A helical minibinder against a fibronectin type-III domain protein

A phenylalanine on one strand of the target offered its flat, greasy ring to the binder, amid other hydrophobic side chains and a rim of charges. The target was a fibronectin type-III domain-containing protein from Chlorobiales, and the binder was a helical protein of 68 residues. All structures here were computer models, and all outcomes were predicted from them rather than measured.

Target sequence: MKKLLALSLSLTLLTLAACQQQNPVVPEIIRRTVGLFRVLKPAQDSFVVLSTSDTLQLSWETAAFDLSGNIKYNAILDLDSNFDNGRVLSIETTVESLRISAQTLQSLPSFRNDTFYFYTVFATNLRETLRSANRHIFFLRVEQ

Starting binder sequence: SIEEQLAALREDYLNGADEDETEAEFERLFEEAGDSEDLLDKVRLNRLDFYRVVYDRRKASSSSSSSQ

Here is the predicted structure of the unmutated complex.
């Protein structure tokens, strides 16, 4: 009876291992899906229209690291969903929110009015960098 | 494909299709996109483009009403 139970467990483990080997992207997915914190404002799918006297508010949750240290955040607005190039705004802060005036937005060299932005936050301590678990897409217009 | 349906839907709302019907079409496309983040992004961007078209039409109507 012991041999039959051991054989059954071995066969089950082998079939599970074979299924698992068909998922080779796990390391890269893990690197891209980092962090247990979310971006908040502007809300997902929001349609943001500012006058020149208004401010854009970016806000997010506190990042959670296994080993805590000083946390720095890098809030990013990008025209590209990959956040790899063409960042319009990249601001470091130690708090979980930013307010950016419409005049400051319009002064950014890569600012584009009347378009969609991808929004994410990177959090870093001395050992690792985490990206927010989500990202938001929103429309932004500054009106005169 | 979702891309083809989005293009057809865009032609419809550029030509003045009903806003509530257009929103319902986007909701169906979100369901069809399922768990695909790439397809969900495409549906979201197109829905925001629809909102921009609606916003601009309403703003143009207000400007025409106020001018003599």
């Amino acid at each position: 009876m012991k041999k039959l139970l051991a054989l059954s467990l071995s066969l089950t483990l082998l079939t599970l291992a074979a299924c698992q080997q068909q998922n080779p992207v796990v390391p890269e997915i893990i690197r891209r899906t980092v962090g247990l914190f979310r971006v908040l404002k502007p809300a997902q799918d929001s349609f943001v229209v500012l006058s020149t006297s208004d401010t854009l508010q970016l806000s997010w949750e506190t990042a959670a690291f296994d080993l805590s240290g000083n946390i720095k955040y890098n809030a990013i607005l990008d025209l590209d969903s990959n956040f790899d190039n063409g960042r319009v705004l990249s601001i470091e802060t130690t708090v979980e929110s930013l307010r950016i005036s419409a005049q400051t937005l319009q002064s950014l060299p890569s600012f584009r009015n009347d378009t969609f932005y991808f929004y994410t936050v990177f959090a870093t301590n001395l050992r690792e960098t985490l990206r927010s678990a989500n990202r938001h897409i929103f429309f932004l217009r500054v009106e005169q | 494909s979702i891309e083809e349906q989005l293009a057809a839907l865009r032609e419809d709302y550029l030509n003045g299709a009903d806003e509530d019907e257009t929103e319902a079409e986007f909701e169906r496309l979100f369901e069809e996109a399922g768990d695909s983040e790439d397809l969900l992004d495409k549906v979201r961007l197109n829905r925001l483009d629809f909102y921009r078209v609606v916003y601009d039409r309403r703003k143009a109507s207000s400007s025409s009403s106020s001018s003599q």

That phenylalanine was the target's F47, and the binder's third helix lay against it with Y51, R52 and Y55. Nearby, binder L45 and L48 met target F116. Salt bridges ran along the helix, from binder E37 and D41 to target R135, binder R44 and R47 to target D45, binder D56 to target R141, and binder K59 to target E143. Every substitution was made in the binder, and each trial was compared with the reference, the best design up to then.

Trial 1 combined E37->A, R44->N and R52->K, and scored far below the reference. Alanine could not keep E37's salt bridge to target R135, nor asparagine R44's bridge to target D45. Lysine preserved the charge of R52 but lacked its flat guanidinium group, which may have suited target F47 and F139. The variant had no reliable modelled pose, so these explanations were inferences from the old contacts.

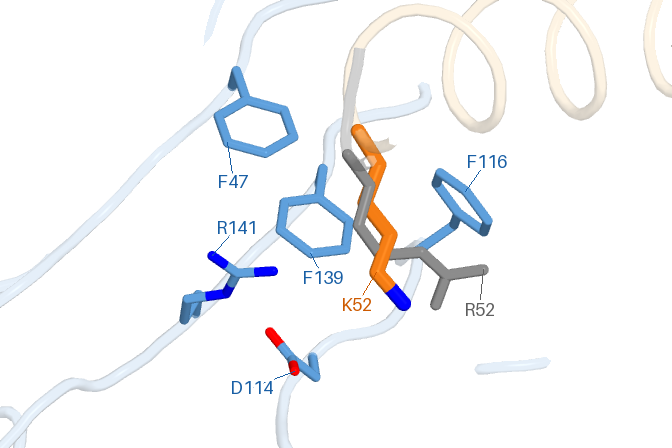
R52->K near target F47, F116 and F139, with the old side chain gray, the new one orange and target residues blue. Each close-up shows one of several predicted models, with close polar atoms joined by dashes; some don't hold up in repeat predictions, and the text doesn't count them.

Trial 2 made D41->V, R44->K and D49->W, a set expected to hurt binding badly. Valine removed the charge that D41 had paired with target R135. Lysine could in principle still reach target D45, though with fewer hydrogen-bonding options than arginine, and tryptophan put a large ring where D49 had only grazed target F116. No convincing complex emerged to show which mattered.

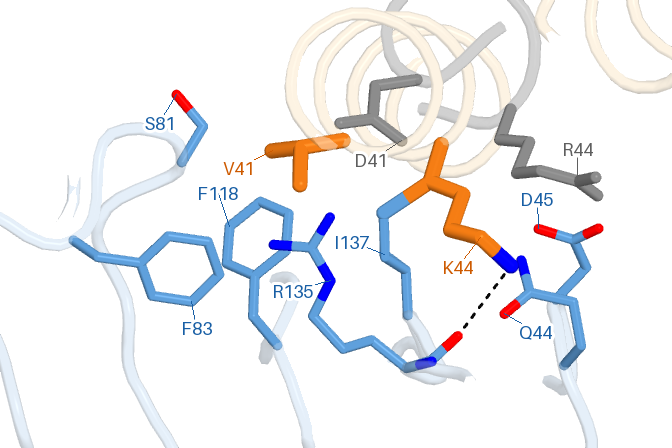
R44->K and D41->V beside target Q44, D45, R135 and I137.

With R44->W, D49->Y, Y51->L and R52->L, trial 3 also scored far below the reference. The binder gave up a salt bridge to target D45 and altered both Y51 and R52, which had rested on target F47. Its placement became uncertain, suggesting that greasier side chains were not enough to match a hydrophobic site.

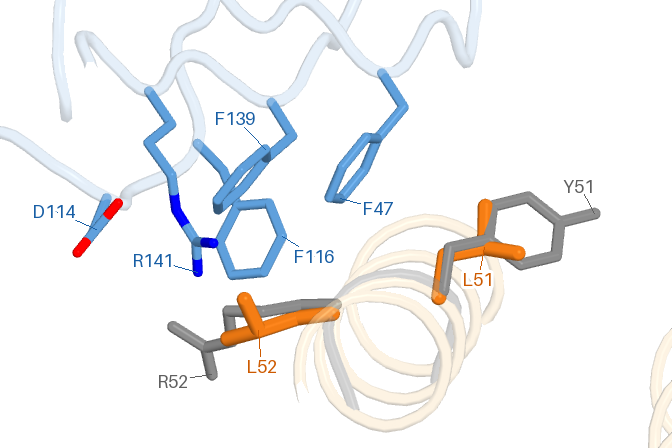
R52->L and Y51->L, overlaid on the earlier pose, with target F47 and F139.

Trial 4 introduced E37->Q, D41->G and R47->Q, and the predicted harm was large. These substitutions neutralized both binder acids facing target R135 and an arginine facing target D45. Glycine also tends to loosen a helix. The model could not settle on a pose, plausibly because charge pairing and helix stability suffered together.

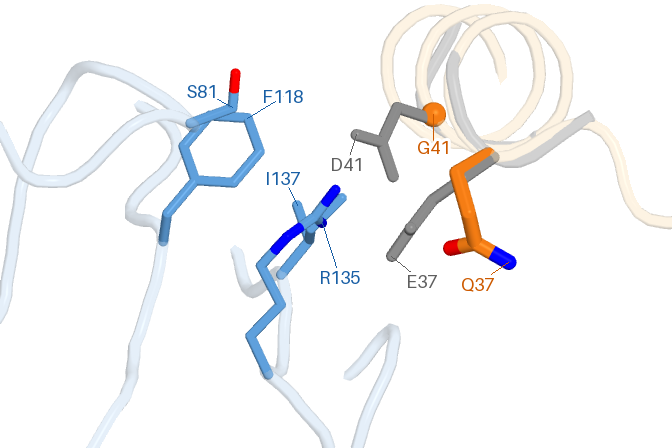
D41->G and E37->Q, overlaid on the earlier pose, near target R135 and I137.

In trial 5, L48->A, D56->H and K59->Y scored well below the reference, a large drop. L48 had nestled among target D45, F116, I137 and F138, a space that alanine would probably leave partly empty. The other substitutions removed the charges paired with target R141 and E143. No dependable pose was found.

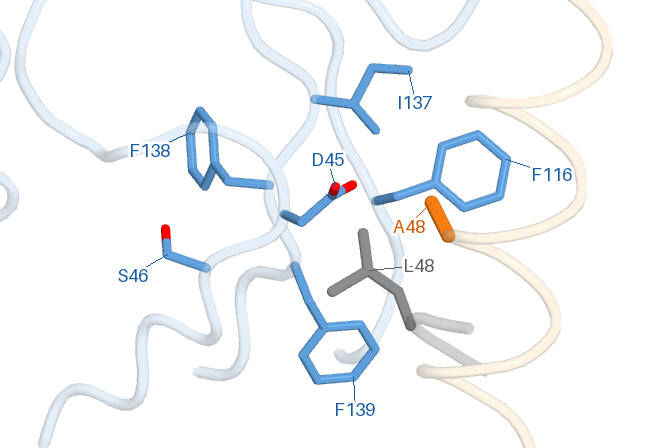
L48->A among target D45, F116, I137 and F138.

Trial 6 brought together D20->E, Y51->L, R52->A and A60->R, and was expected to hurt substantially. Binder positions 20 and 60 had no lasting target contact before or after. L51 still touched target F47, and A52 still touched target F47 and F139, but binder R47 lost its salt bridge to target D45. Smaller side chains probably covered the rings less fully, a reminder that keeping a contact need not mean keeping its quality.

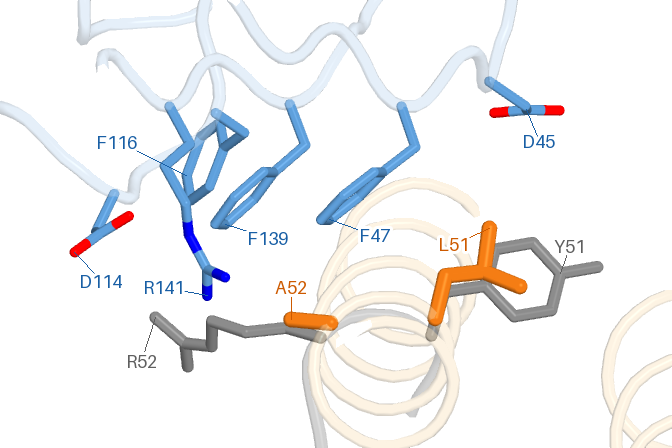
R52->A and Y51->L with target D45, F47 and F139.

R47->I, D49->E and R52->Q put trial 7 far below the reference. Isoleucine could not replace R47's salt bridge to target D45, and glutamine offered target F47 and F139 a shorter, uncharged neighbor. Glutamate lengthened an acid at the edge of the interface. Without a trustworthy pose, their effects could not be separated.

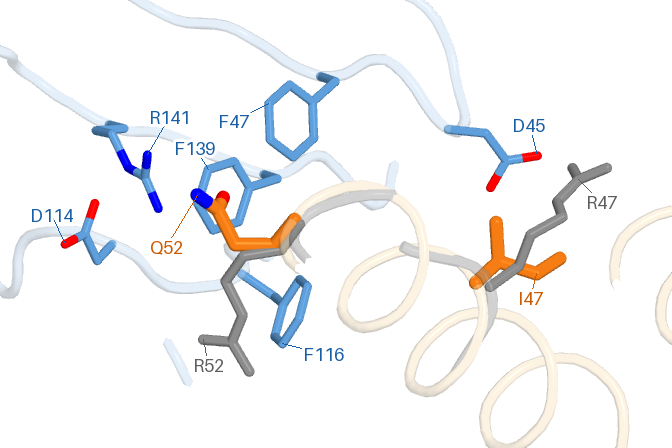
R52->Q and R47->I, overlaid on the earlier pose, near target D45, F47 and F139.

Trial 8 paired R44->K with R52->I, which together were expected to hurt greatly. R44 had lain against target Q44, D45 and I137, and lysine kept its charge but changed its shape. Isoleucine, short and branched near the backbone, may have been unable to span target F47 and F139 as R52 had. The binder again lacked a well-defined position.

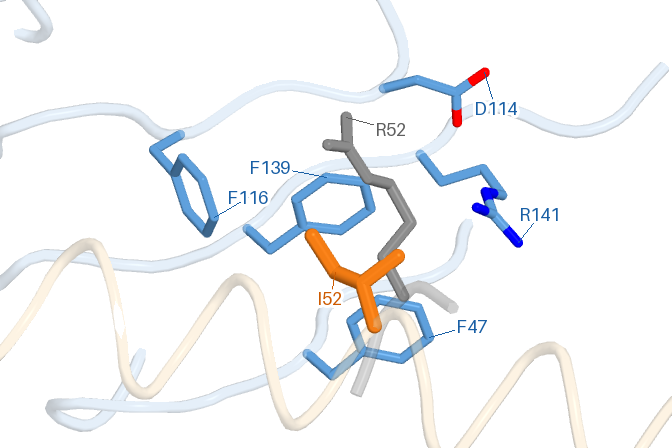
R52->I near target F47 and F139.

Trial 9 made D49->E and Y55->F, and scored far below the reference. Y55 had pressed against target F47 and V49 while hydrogen bonding to target E143. Phenylalanine retained the ring but dropped the hydroxyl, so losing that bond was a reasonable explanation. The longer acid at binder position 49 could also have contributed, and the predicted complex was too uncertain to tell.

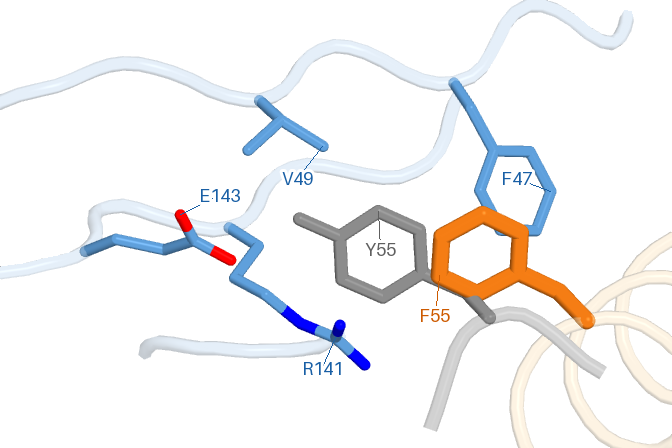
Y55->F with target F47, V49 and E143.

Trial 10 made I2->V and S66->P, and scored above the reference. Neither position, one in the binder's first helix and the other in its tail, held a steady target contact before or after. The contacts did not explain the gain. Both substitutions were carried forward into a new reference.

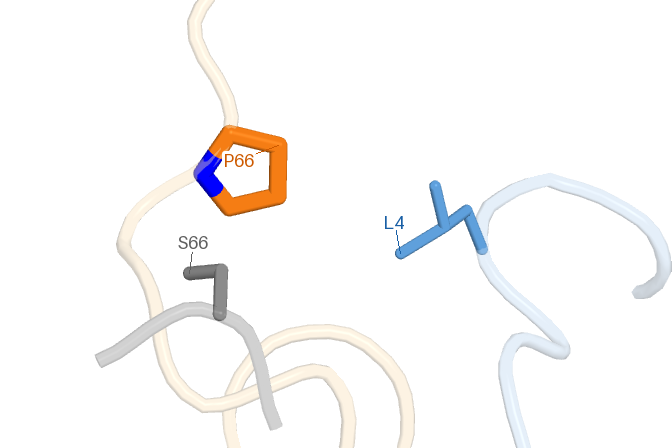
S66->P with target L4, the old binder overlaid on the new pose.

In trial 11, T22->V, D38->A and R44->H were expected to help, and this design became the reference. Histidine gave up arginine's salt bridge but hydrogen bonded to target Q44 and D45, while still lying against them and target I137. Binder L45 gained contact with target F118, and binder L48 lost a contact with target F139. A compact polar ring may have fitted this target loop better than the asparagine, lysine or tryptophan tried earlier. However, V22 and A38, though without steady target contacts, came in the same step, and alanine favors helices, so histidine could not take sole credit.

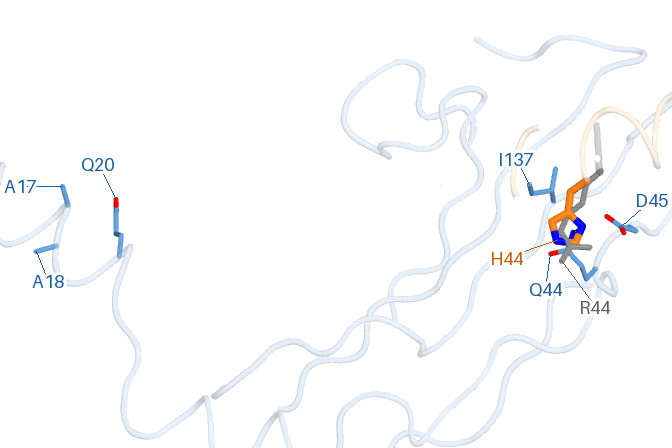
R44->H beside target Q44, D45 and I137.

Trial 12 tried L48->D with K59->Y and scored far below the new reference. Aspartate placed a negative charge where leucine had met target F116, I137 and F138, and next to the target's own acid, D45. Burying a charge there would probably be costly. Tyrosine also removed the partner of target E143, and no credible pose remained.

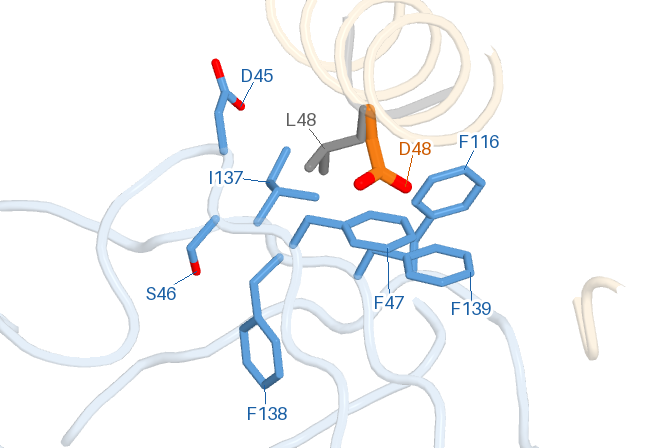
L48->D, overlaid on the earlier pose, among target D45, F116, I137 and F138.

R10->K, F30->L, K42->A and D49->N made up trial 13, which scored above the reference and replaced it. Binder positions 10 and 42 stayed clear of the target, L30 lost F30's faint touch on target D45, and N49 grazed target F116 just as D49 had. Binder R47 now packed against target D45 in addition to forming its salt bridge. Removing a charge beside target F116 without adding bulk may have helped, but the contacts changed too little to establish a cause.

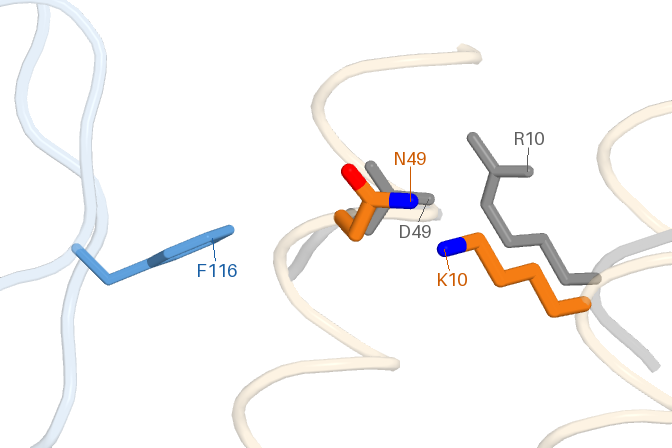
D49->N and R10->K, with target F116.

Trial 14 combined D41->M, Y51->L and K59->R, and a large loss in predicted binding followed. M41 packed against target F118 and I137 but could not bridge to target R135, and binder E37 also lost its packing against that arginine. L51 only brushed target D45 and F47, where Y51 had rested firmly. R59 kept the salt bridge to target E143, and binder L45 gained contact with target I137. The added hydrophobic contacts apparently did not make up for what was lost.

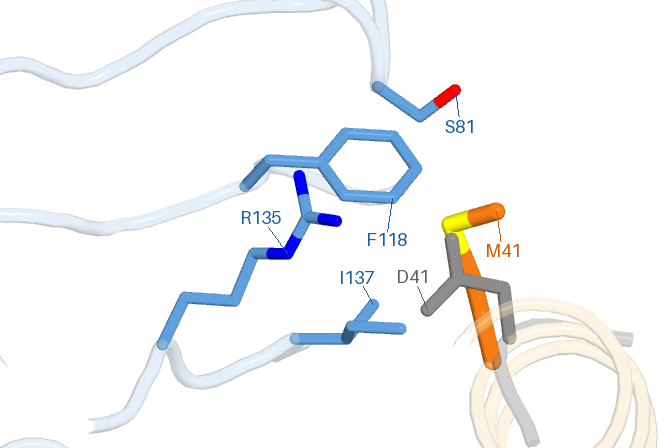
D41->M near target F118, R135 and I137.

Trial 15 made L48->F and K59->R, and was expected to hurt severely. Arginine had kept the bridge to target E143 in the previous trial, which pointed suspicion toward the phenylalanine. Its rigid ring may have been too large for the space beside target F116 and F138, although no firm pose was available to confirm this.

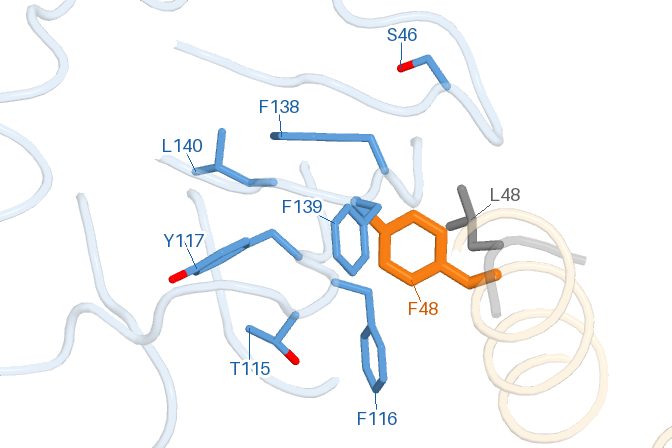
L48->F beside target F116, F138 and F139.

With D41->S, L48->F and D56->T, trial 16 scored far below the reference. The same bulky ring now came with the loss of the binder acids paired with target R135 and R141. The model could not place this binder with confidence, and crowding, missing salt bridges or both could have been responsible.

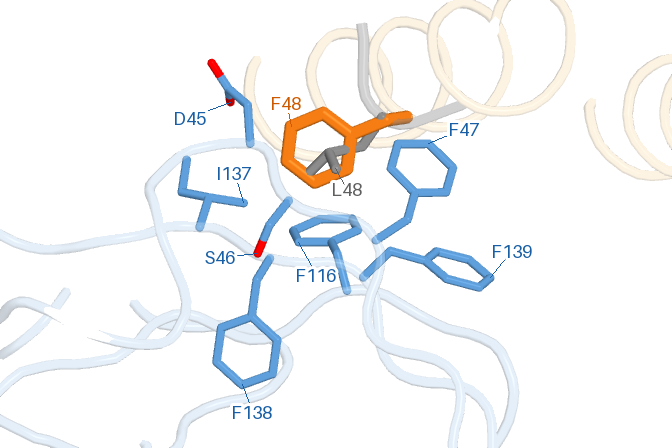
L48->F among target D45, F47, F116, I137 and F138.

The best design overall came from trial 13 and scored far above the start, with a confidently modelled interface. It carried I2->V, R10->K, T22->V, F30->L, D38->A, K42->A, R44->H, D49->N and S66->P.

Final binder sequence: SVEEQLAALKEDYLNGADEDEVEAEFERLLEEAGDSEALLDAVHLNRLNFYRVVYDRRKASSSSSPSQ

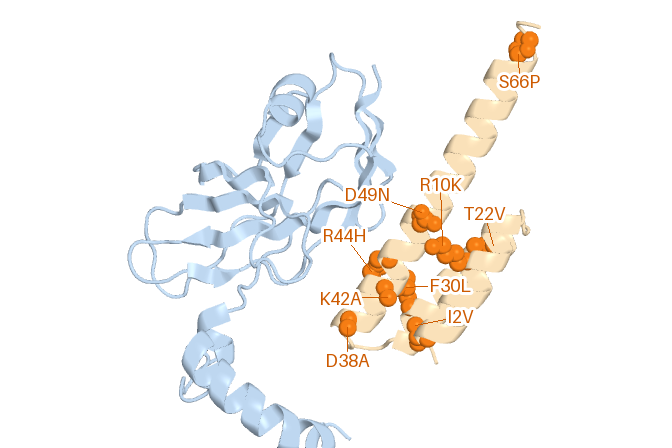
The whole final complex, with the target pale blue, the binder pale orange and side chains that differ from the start as orange spheres.

The predictions favored a helix with a closely fitted hydrophobic center. That meant binder L45 against target F116, and a medium-sized leucine at binder position 48 against target F116, I137 and F138. Around target F47 they favored broad side chains: binder Y51, R52, which also reached target F139, and Y55, which touched target V49 and hydrogen bonded to target E143.

Around that center they favored complementary polar groups: acids at binder 37 and 41 for target R135, an acid at 56 for target R141, arginine at 47 for target D45, and lysine at 59 for target E143. Binder position 44 accommodated a hydrogen-bonding histidine against target Q44 and D45, and position 49 a small, neutral asparagine. The changes to avoid were shrinking, enlarging or charging L48, trimming the side chains around target F47, and stripping the charges that faced target R135, R141 and E143. Because every trial changed several residues, these preferences remained inferences from predicted combinations.